Reading a nanobody interface on a D-alanine carrier protein, one variant at a time

The target is D-alanine--poly(phosphoribitol) ligase subunit 2 from Alphaproteobacteria, a small carrier protein of the kind that holds activated D-alanine. The sequence shown may be one domain of it.

Target sequence: MTNYVQWLKGWFAERAPEIKLAPEENFFEQGAIDSFGVIELIEEIEENYSIRFSNEDFQDRRFSSIKGLGELLAEKSQP

The binder is a nanobody, a single antibody domain that reaches its target mainly through three loops, CDR1, CDR2 and CDR3. Residues in both chains are numbered sequentially along the sequences shown.

Starting nanobody: DVQLVESGGGLVNPGGSLRLSCAASGRSLSDAIMGWFRQAPGKEREFVVAIRGDGRTADAVSLEGRFTISRDNAKNTVYLQINSLRPEDTAVYYCASLEGGEKGFILLAGNWDYWGQGTLVTVSS

Predicted structure:
Amino acid sequence: MTNYVQWLKGWFAERAPEIKLAPEENFFEQGAIDSFGVIELIEEIEENYSIRFSNEDFQDRRFSSIKGLGELLAEKSQP
Amino acid sequence: DVQLVESGGGLVNPGGSLRLSCAASGRSLSDAIMGWFRQAPGKEREFVVAIRGDGRTADAVSLEGRFTISRDNAKNTVYLQINSLRPEDTAVYYCASLEGGEKGFILLAGNWDYWGQGTLVTVSS
Repeated sequence: MTNYVQWLKGWFAERAPEIKLAPEENFFEQGAIDSFGVIELIEEIEENYSIRFSNEDFQDRRFSSIKGLGELLAEKSQP
Repeated sequence: DVQLVESGGGLVNPGGSLRLSCAASGRSLSDAIMGWFRQAPGKEREFVVAIRGDGRTADAVSLEGRFTISRDNAKNTVYLQINSLRPEDTAVYYCASLEGGEKGFILLAGNWDYWGQGTLVTVSS
């Protein structure tokens, strides 16, 4: 399917190249990004993929990791 | 521990402006993430704006830039400037602080360490 996980990996590698972030790891706890950066990420996702986030998404445990966020994006992009 | 005290709330007319203050005590907050949330009757507390220790700010996009946070480290105080007030802005406004590293997204109220008691803003309809 659309490679959201691969896109996210590239996004993080460009912005935090010093941090080896495993797809399952919480990217806040690993210091790879802060919430101000996540707001930028959300804006890029909403623009590039026509996806809308809600407060339920922010509360979802999957939101804070590359793997989990990729799963959320796949669910939200299904017709 | 940190104590946060909001002030400046009150009744305002639509289209008006208001400045809220949040005075902090117990600890310097110059390096903390500071933020404002609001809670309208019957609704969940929602994110309004935040400011990072280096001065970078972020606001809720749905609020269309009408809300501006600023910080005065000498007074250990943060401010919320609210412009172009609308009846739907009626809410209790809360100041919050987050020290140390983030463990989750700051748009969620549960990820913040300290809270003030709130100050009521009422916009007449």

The site on the target is mostly helical. Its greasy part is formed by F28, F36, V38, I39, I42, F58 and F63, and its polar part by N26, E29, D34, S35, N55 and Q59. Every structure here is computed, and each effect on binding is a model's in silico judgement of the interface, not a measurement. Each variant is compared with the reference, meaning the best design so far.

1. Q: In CDR3, the edit E102Y swaps a short acid for a large aromatic ring. What happens?
A: The modelled interface deteriorates. In the reference, E102 lies against the target's D34 and S35 and hydrogen-bonds to S35 through both its side chain and its backbone. Y102 has no trustworthy placement. Bulky tyrosine probably cannot replace the acid's bonding to S35, even though removing the acid also removes a like charge near D34.

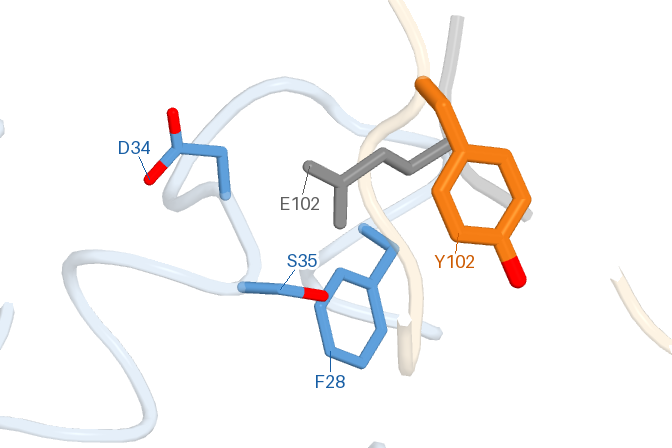
E102Y laid onto the earlier design's pose, with the old side chain gray, the new one orange and the target's F28, D34 and S35 blue. Each close-up shows one of several predicted models, with close polar atoms joined by dashes; some don't hold up in repeat predictions, and the text doesn't count them.

2. Q: In CDR1, the edit I33S replaces a branched greasy side chain with a small polar one. Does the target tolerate it?
A: This variant is strongly disfavored by the calculation. I33 rests on the target's F36, while S33 cannot be placed with confidence. A likely reason is that serine offers F36 much less greasy surface.

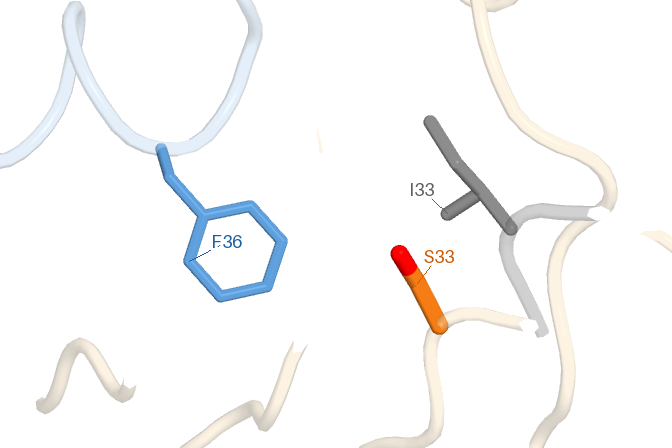
I33S beside the target's F36.

3. Q: In CDR2, the edit A50Y puts a large ring where there was a single methyl group. Is more surface better?
A: No, the variant underperforms the reference in silico. Both A50 and Y50 pack against the target's F36, but the neighbours change. I33 leaves F36, and R56 loses its side-chain hydrogen bond to the F36 backbone and its salt bridge with the target's E40. R52 gains only packing on D34. The larger ring may be crowding the residues around it.

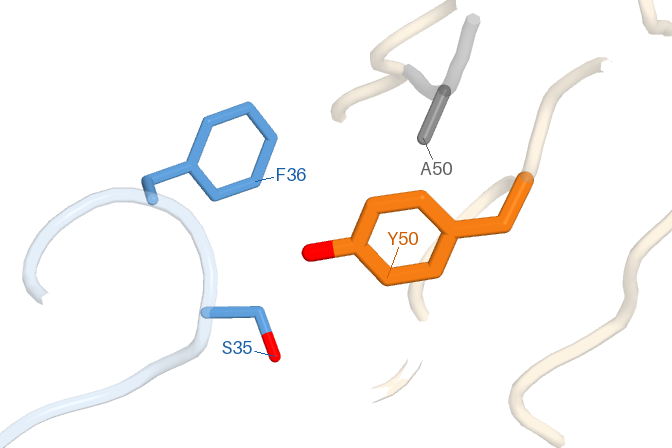
A50Y with the target's S35 and F36.

4. Q: Two edits arrive together, A50M in CDR2 and K103W in CDR3. Both bring in larger, greasier side chains. How does the pair fare?
A: It is predicted to impair binding badly. A50 had packed on the target's F36, and K103 had only grazed N26, F28 and E29. Neither new side chain has a dependable pose. Added bulk is a plausible problem at both positions, but this variant cannot divide the blame.

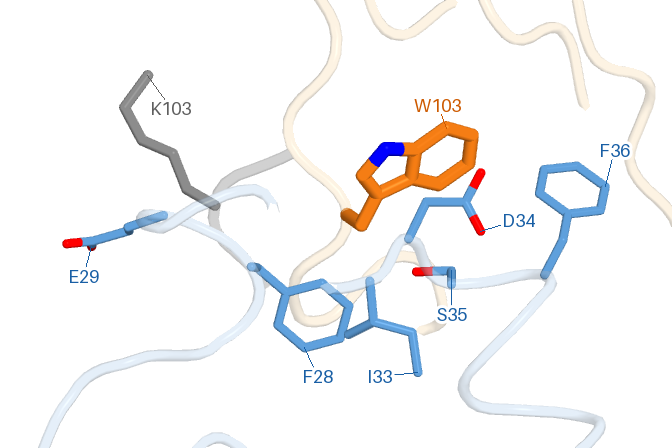
K103W laid onto the earlier design's pose, with the target's F28, E29, I33, D34, S35 and F36.

5. Q: The next variant joins A58P in CDR2 to E102Q in CDR3, so one edit stiffens the backbone and the other turns an acid into its neutral amide. What does the model say?
A: The modelled interface deteriorates. A58 had packed on the target's F36, and E102 had bonded to S35 beside D34. The model is unsure where either replacement goes. Losing the acid may weaken the link to S35, but the proline could be at fault instead, or as well.

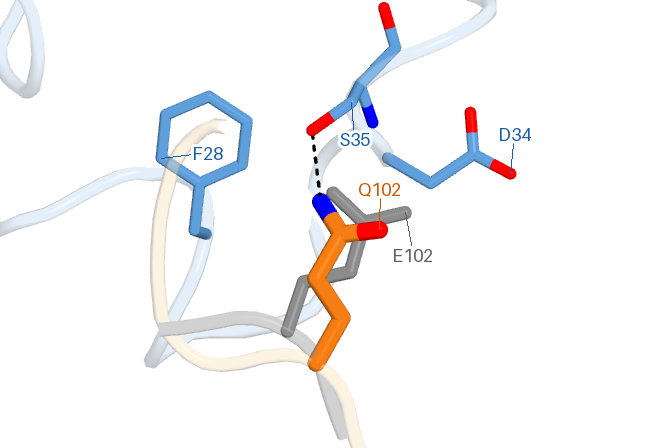
E102Q with the target's F28, D34 and S35.

6. Q: Back in CDR1, the edit I33G removes the side chain altogether. What follows?
A: The variant falls far behind the reference in silico. I33 had covered the target's F36, and glycine has no side chain to do so. Its pose is uncertain, but the lost greasy surface is a reasonable explanation, and it fits I33S too.

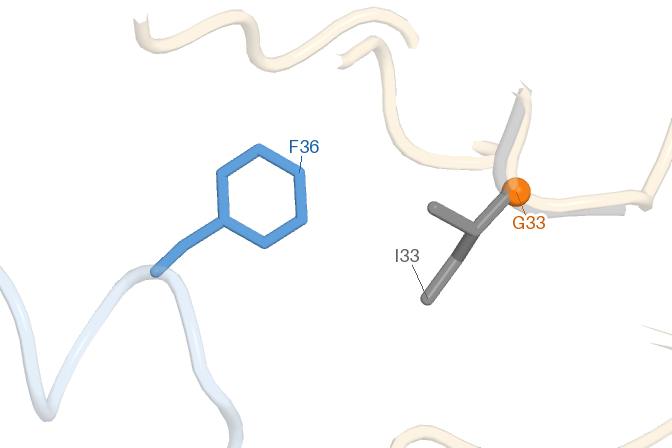
I33G laid onto the earlier design's pose, with the target's F36.

7. Q: Now R52E in CDR2 reverses a charge, while L108I in CDR3 trades one greasy side chain for another of equal size. Which way does the pair move?
A: It is predicted to impair binding. R52 had formed a salt bridge with the target's D34 and packed on F36, and L108 had packed on F58 and Q59. The new contacts are not resolved reliably. An acid facing D34 should be repelled, which makes R52E the easier edit to suspect, though nothing here isolates it.

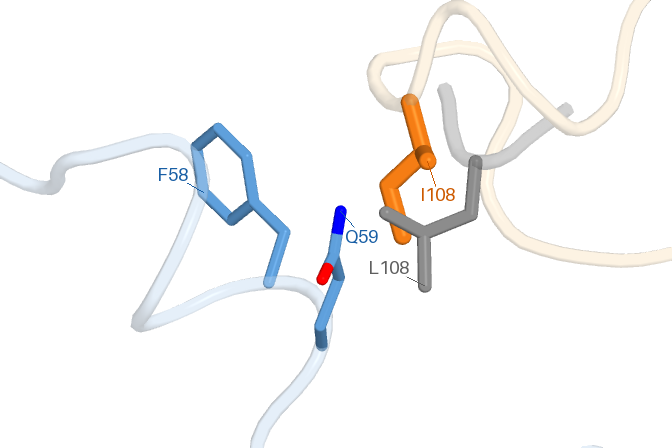
L108I with the target's F58 and Q59.

8. Q: In CDR3, the edit G104D gives a bare glycine an acidic side chain. Is there a use for it?
A: Not according to the calculation, which disfavors the variant. G104 only brushes the target's F28 and S35, and D104 has no well-supported position, so the contacts explain little. There may simply be no room for a side chain.

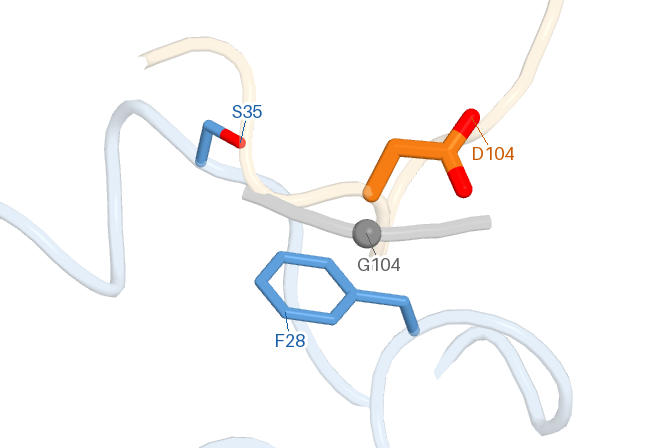
G104D laid onto the earlier design's pose, with the target's F28 and S35.

9. Q: K103W now comes alone, exchanging a flexible positive side chain for a broad, neutral aromatic one. What does it do by itself?
A: The modelled interface again deteriorates sharply. K103 had touched the target's N26, F28 and E29 only lightly, and W103 is not placed with confidence. Lost positive charge near E29 and added bulk are both possible reasons. This edit alone is enough for a large drop, so the share owed to A50M in the earlier pair stays unknown.

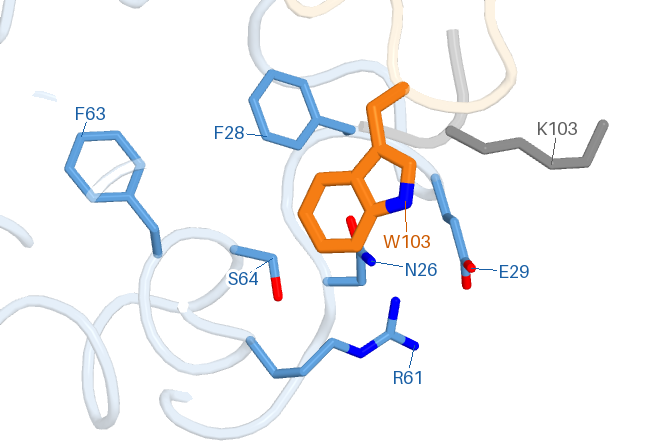
K103W with the target's N26, F28, E29, R61, F63 and S64.

10. Q: Also in CDR3, the edit I106W enlarges a greasy side chain. Does the extra surface pay?
A: It underperforms the reference. I106 packs on the target's S35 and F36, and its backbone hydrogen-bonds to S35. W106 has no clear pose. Tryptophan is probably too large to settle here without disturbing that arrangement.

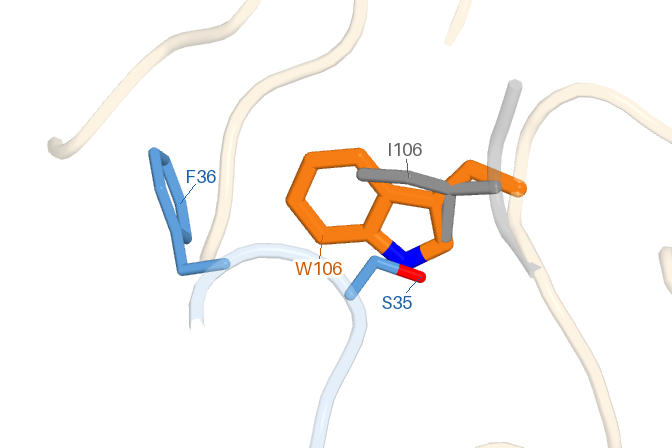
I106W with the target's S35 and F36.

11. Q: Two CDR2 arginines change at once: R52L makes one greasy and R56D makes the other acidic. What is the result?
A: Binding is predicted to suffer greatly. R52 had paired with the target's D34. R56 had paired with E40 and hydrogen-bonded to the backbone of F36. Both replacements are poorly defined in the model. Removing two positive charges beside acids, and adding a negative one, is a likely cause, but the edits cannot be ranked.

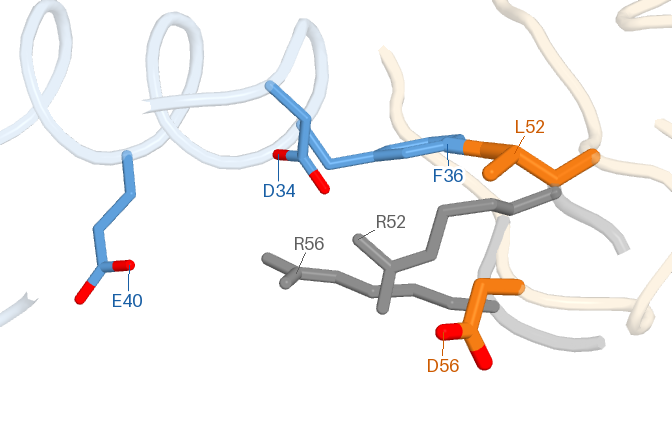
R52L and R56D with the target's D34, F36 and E40.

12. Q: The edit G104L tries a greasy side chain in place of the CDR3 glycine. Does that suit the site?
A: The calculation disfavors it. G104 had only slight contact with the target's F28 and S35, and L104 gains no reliable contact. Acidic and greasy replacements have now both done worse, which is consistent with a shortage of space.

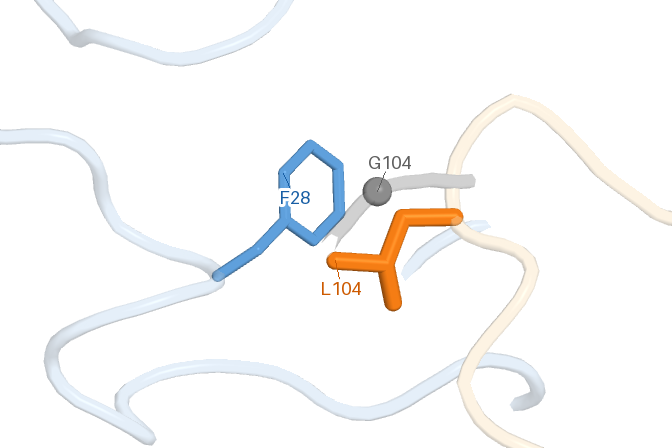
G104L with the target's F28.

13. Q: R52S in CDR2 and L108N in CDR3 come together, replacing a long charged side chain and a greasy one with smaller or more polar ones. How do they score?
A: The modelled interface improves, and both edits are carried into the new reference. S52 still packs on the target's F36 but gives up the salt bridge with D34. R56 takes over that bridge, leaving E40 and the F36 backbone. N108 keeps Q59 and drops F58, and the backbone of K103 gains a hydrogen bond to N26. Polar N108 may suit polar Q59, but the gain belongs to the pair.

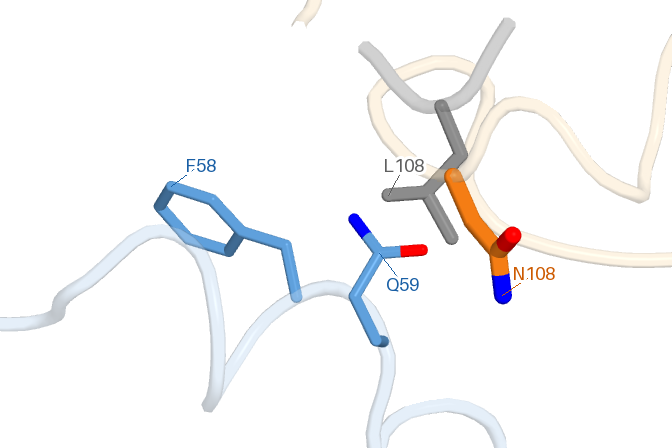
L108N with the target's F58 and Q59.

14. Q: On this new reference, K103R keeps a positive charge while L107W enlarges a greasy CDR3 residue. Is there a shift?
A: Practically none, so the reference stands. R103 keeps the backbone hydrogen bond to the target's N26 but loses K103's packing on E29. W107 holds F58, as L107 did, and adds I39. These small exchanges may offset each other.

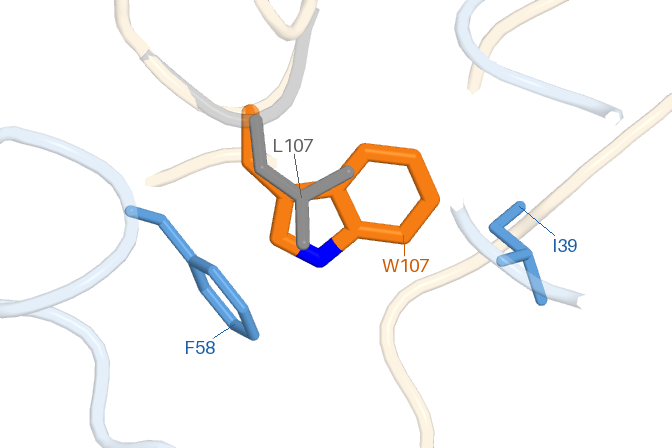
L107W with the target's I39 and F58.

15. Q: In CDR3, the edit F105N replaces an aromatic ring with a small polar side chain. What does that cost?
A: A great deal: the variant is predicted to bind far worse. F105 fills a pocket made by the target's F28, S35, V38, I39, I42, F58 and F63, whereas N105 reaches only F28 and F63. Backbone hydrogen bonds from K103 to N26 and from I106 to S35 vanish too. Asparagine is probably too small and polar for so greasy a pocket.

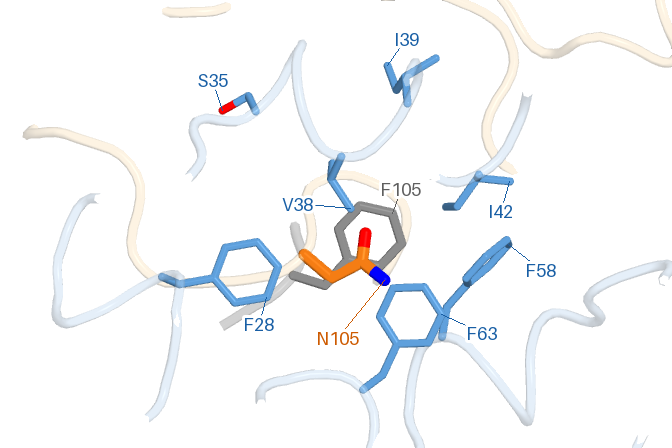
F105N with the target's F28, S35, V38, I39, I42, F58 and F63.

16. Q: N108V and A109H change neighbouring CDR3 residues, one becoming greasy and the other larger. What happens?
A: The modelled interface deteriorates severely. N108 had packed on the target's Q59, and A109 had just met it. Neither new residue is confidently positioned. Lost polarity at 108 or added size at 109 could be responsible, and the pair leaves that open.

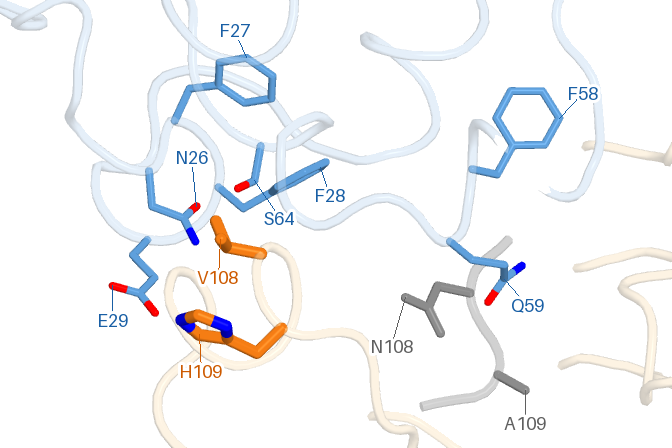
N108V and A109H laid onto the earlier design's pose, with the target's N26, F27, F28, E29, F58, Q59 and S64.

17. Q: The edit L107Y puts an aromatic ring with a polar tip in CDR3. Does it help?
A: It outperforms the reference in silico and is carried forward. L107 packed on the target's F58, and Y107 packs on both F58 and I39. An aromatic ring plausibly suits this greasy pair. W107 reached the same two residues without a gain, but it came with K103R, so contact with I39 may not be the whole story.

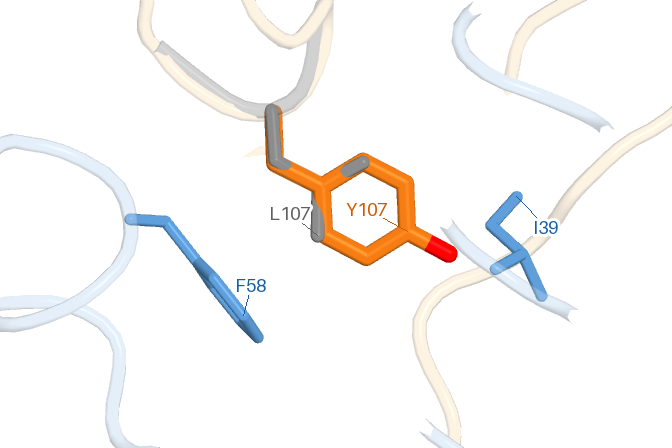
L107Y with the target's I39 and F58.

18. Q: The edit S52R restores the original CDR2 arginine in the current reference. Is it missed?
A: Apparently not, as the prediction hardly moves and S52 stays. R52 regains its salt bridge with the target's D34 and still packs on F36, but R56 gives up D34 and returns to E40. One pairing seems to replace another, which would explain the level result.

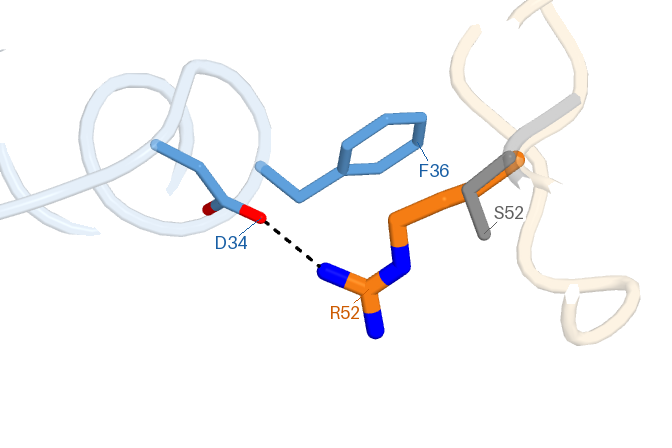
S52R with the target's D34 and F36.

19. Q: Finally, T57S trims a CDR2 side chain while F105S shrinks the CDR3 aromatic. How does the pair do?
A: It is very strongly disfavored by the calculation. S105 keeps only F28 from the old pocket and adds a side-chain hydrogen bond to the backbone of the target's F58. Y107 loses I39 and N108 loses Q59, while I33 gains F36 and S62 gains a hydrogen bond to N55. S57, like T57, has only marginal contact. The emptied pocket is the likelier cause, since F105N alone also did far worse.

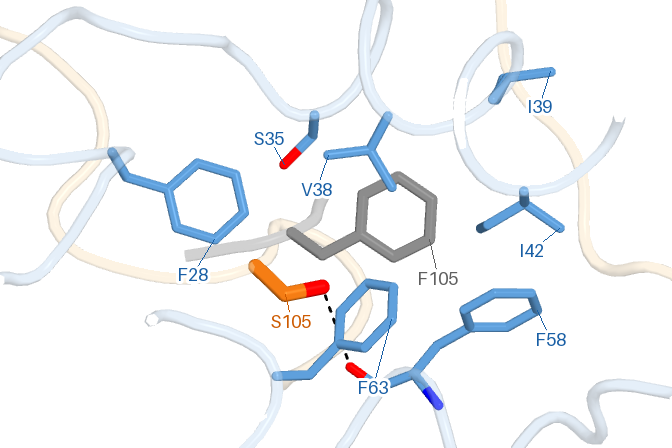
F105S with the target's F28, S35, V38, I39, I42, F58 and F63.

The best design therefore carries R52S, L107Y and L108N. It is predicted to be much better than the start, with moderate confidence in its interface.

Final nanobody: DVQLVESGGGLVNPGGSLRLSCAASGRSLSDAIMGWFRQAPGKEREFVVAISGDGRTADAVSLEGRFTISRDNAKNTVYLQINSLRPEDTAVYYCASLEGGEKGFIYNAGNWDYWGQGTLVTVSS

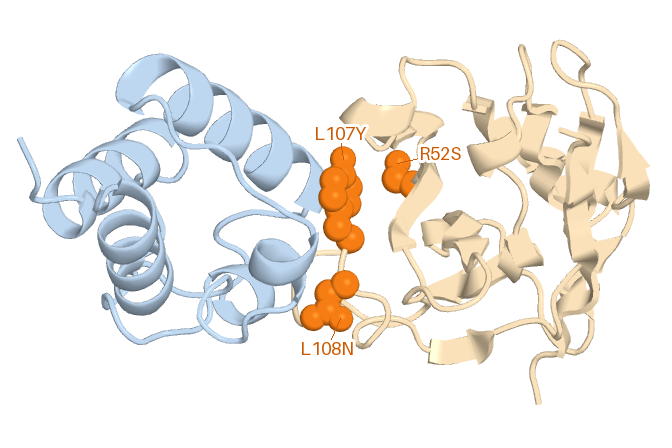
The whole final complex, with the target pale blue, the binder pale orange, and the side chains that differ from the start as orange spheres.

What does this target want from a binder? Above all, the predictions favor a large aromatic at 105 to fill the greasy pocket; small polar replacements there do far worse. At 107, tyrosine is favored against F58 and I39. At 106, isoleucine suits S35 and F36 better than tryptophan does.

Around that core, the predictions favor keeping E102, which bonds to S35; tyrosine does worse, and so does glutamine, though only alongside A58P. One arginine facing D34 seems sufficient: with R56 in place, serine and arginine at 52 score alike in the final background. Acids at 52 and 56 look unwise, though each was tried only in a pair. At 108, asparagine beside Q59 belongs to a favored pair, and valine to a disfavored one.

Avoid tryptophan at 103, side chains at 104, and tyrosine at 50. In the starting design, shrinking I33 is heavily penalized, although I33 is not among the final design's main contacts. The broad lesson is to fill the greasy pocket, keep the polar edge polar, and add bulk only where the model shows room for it.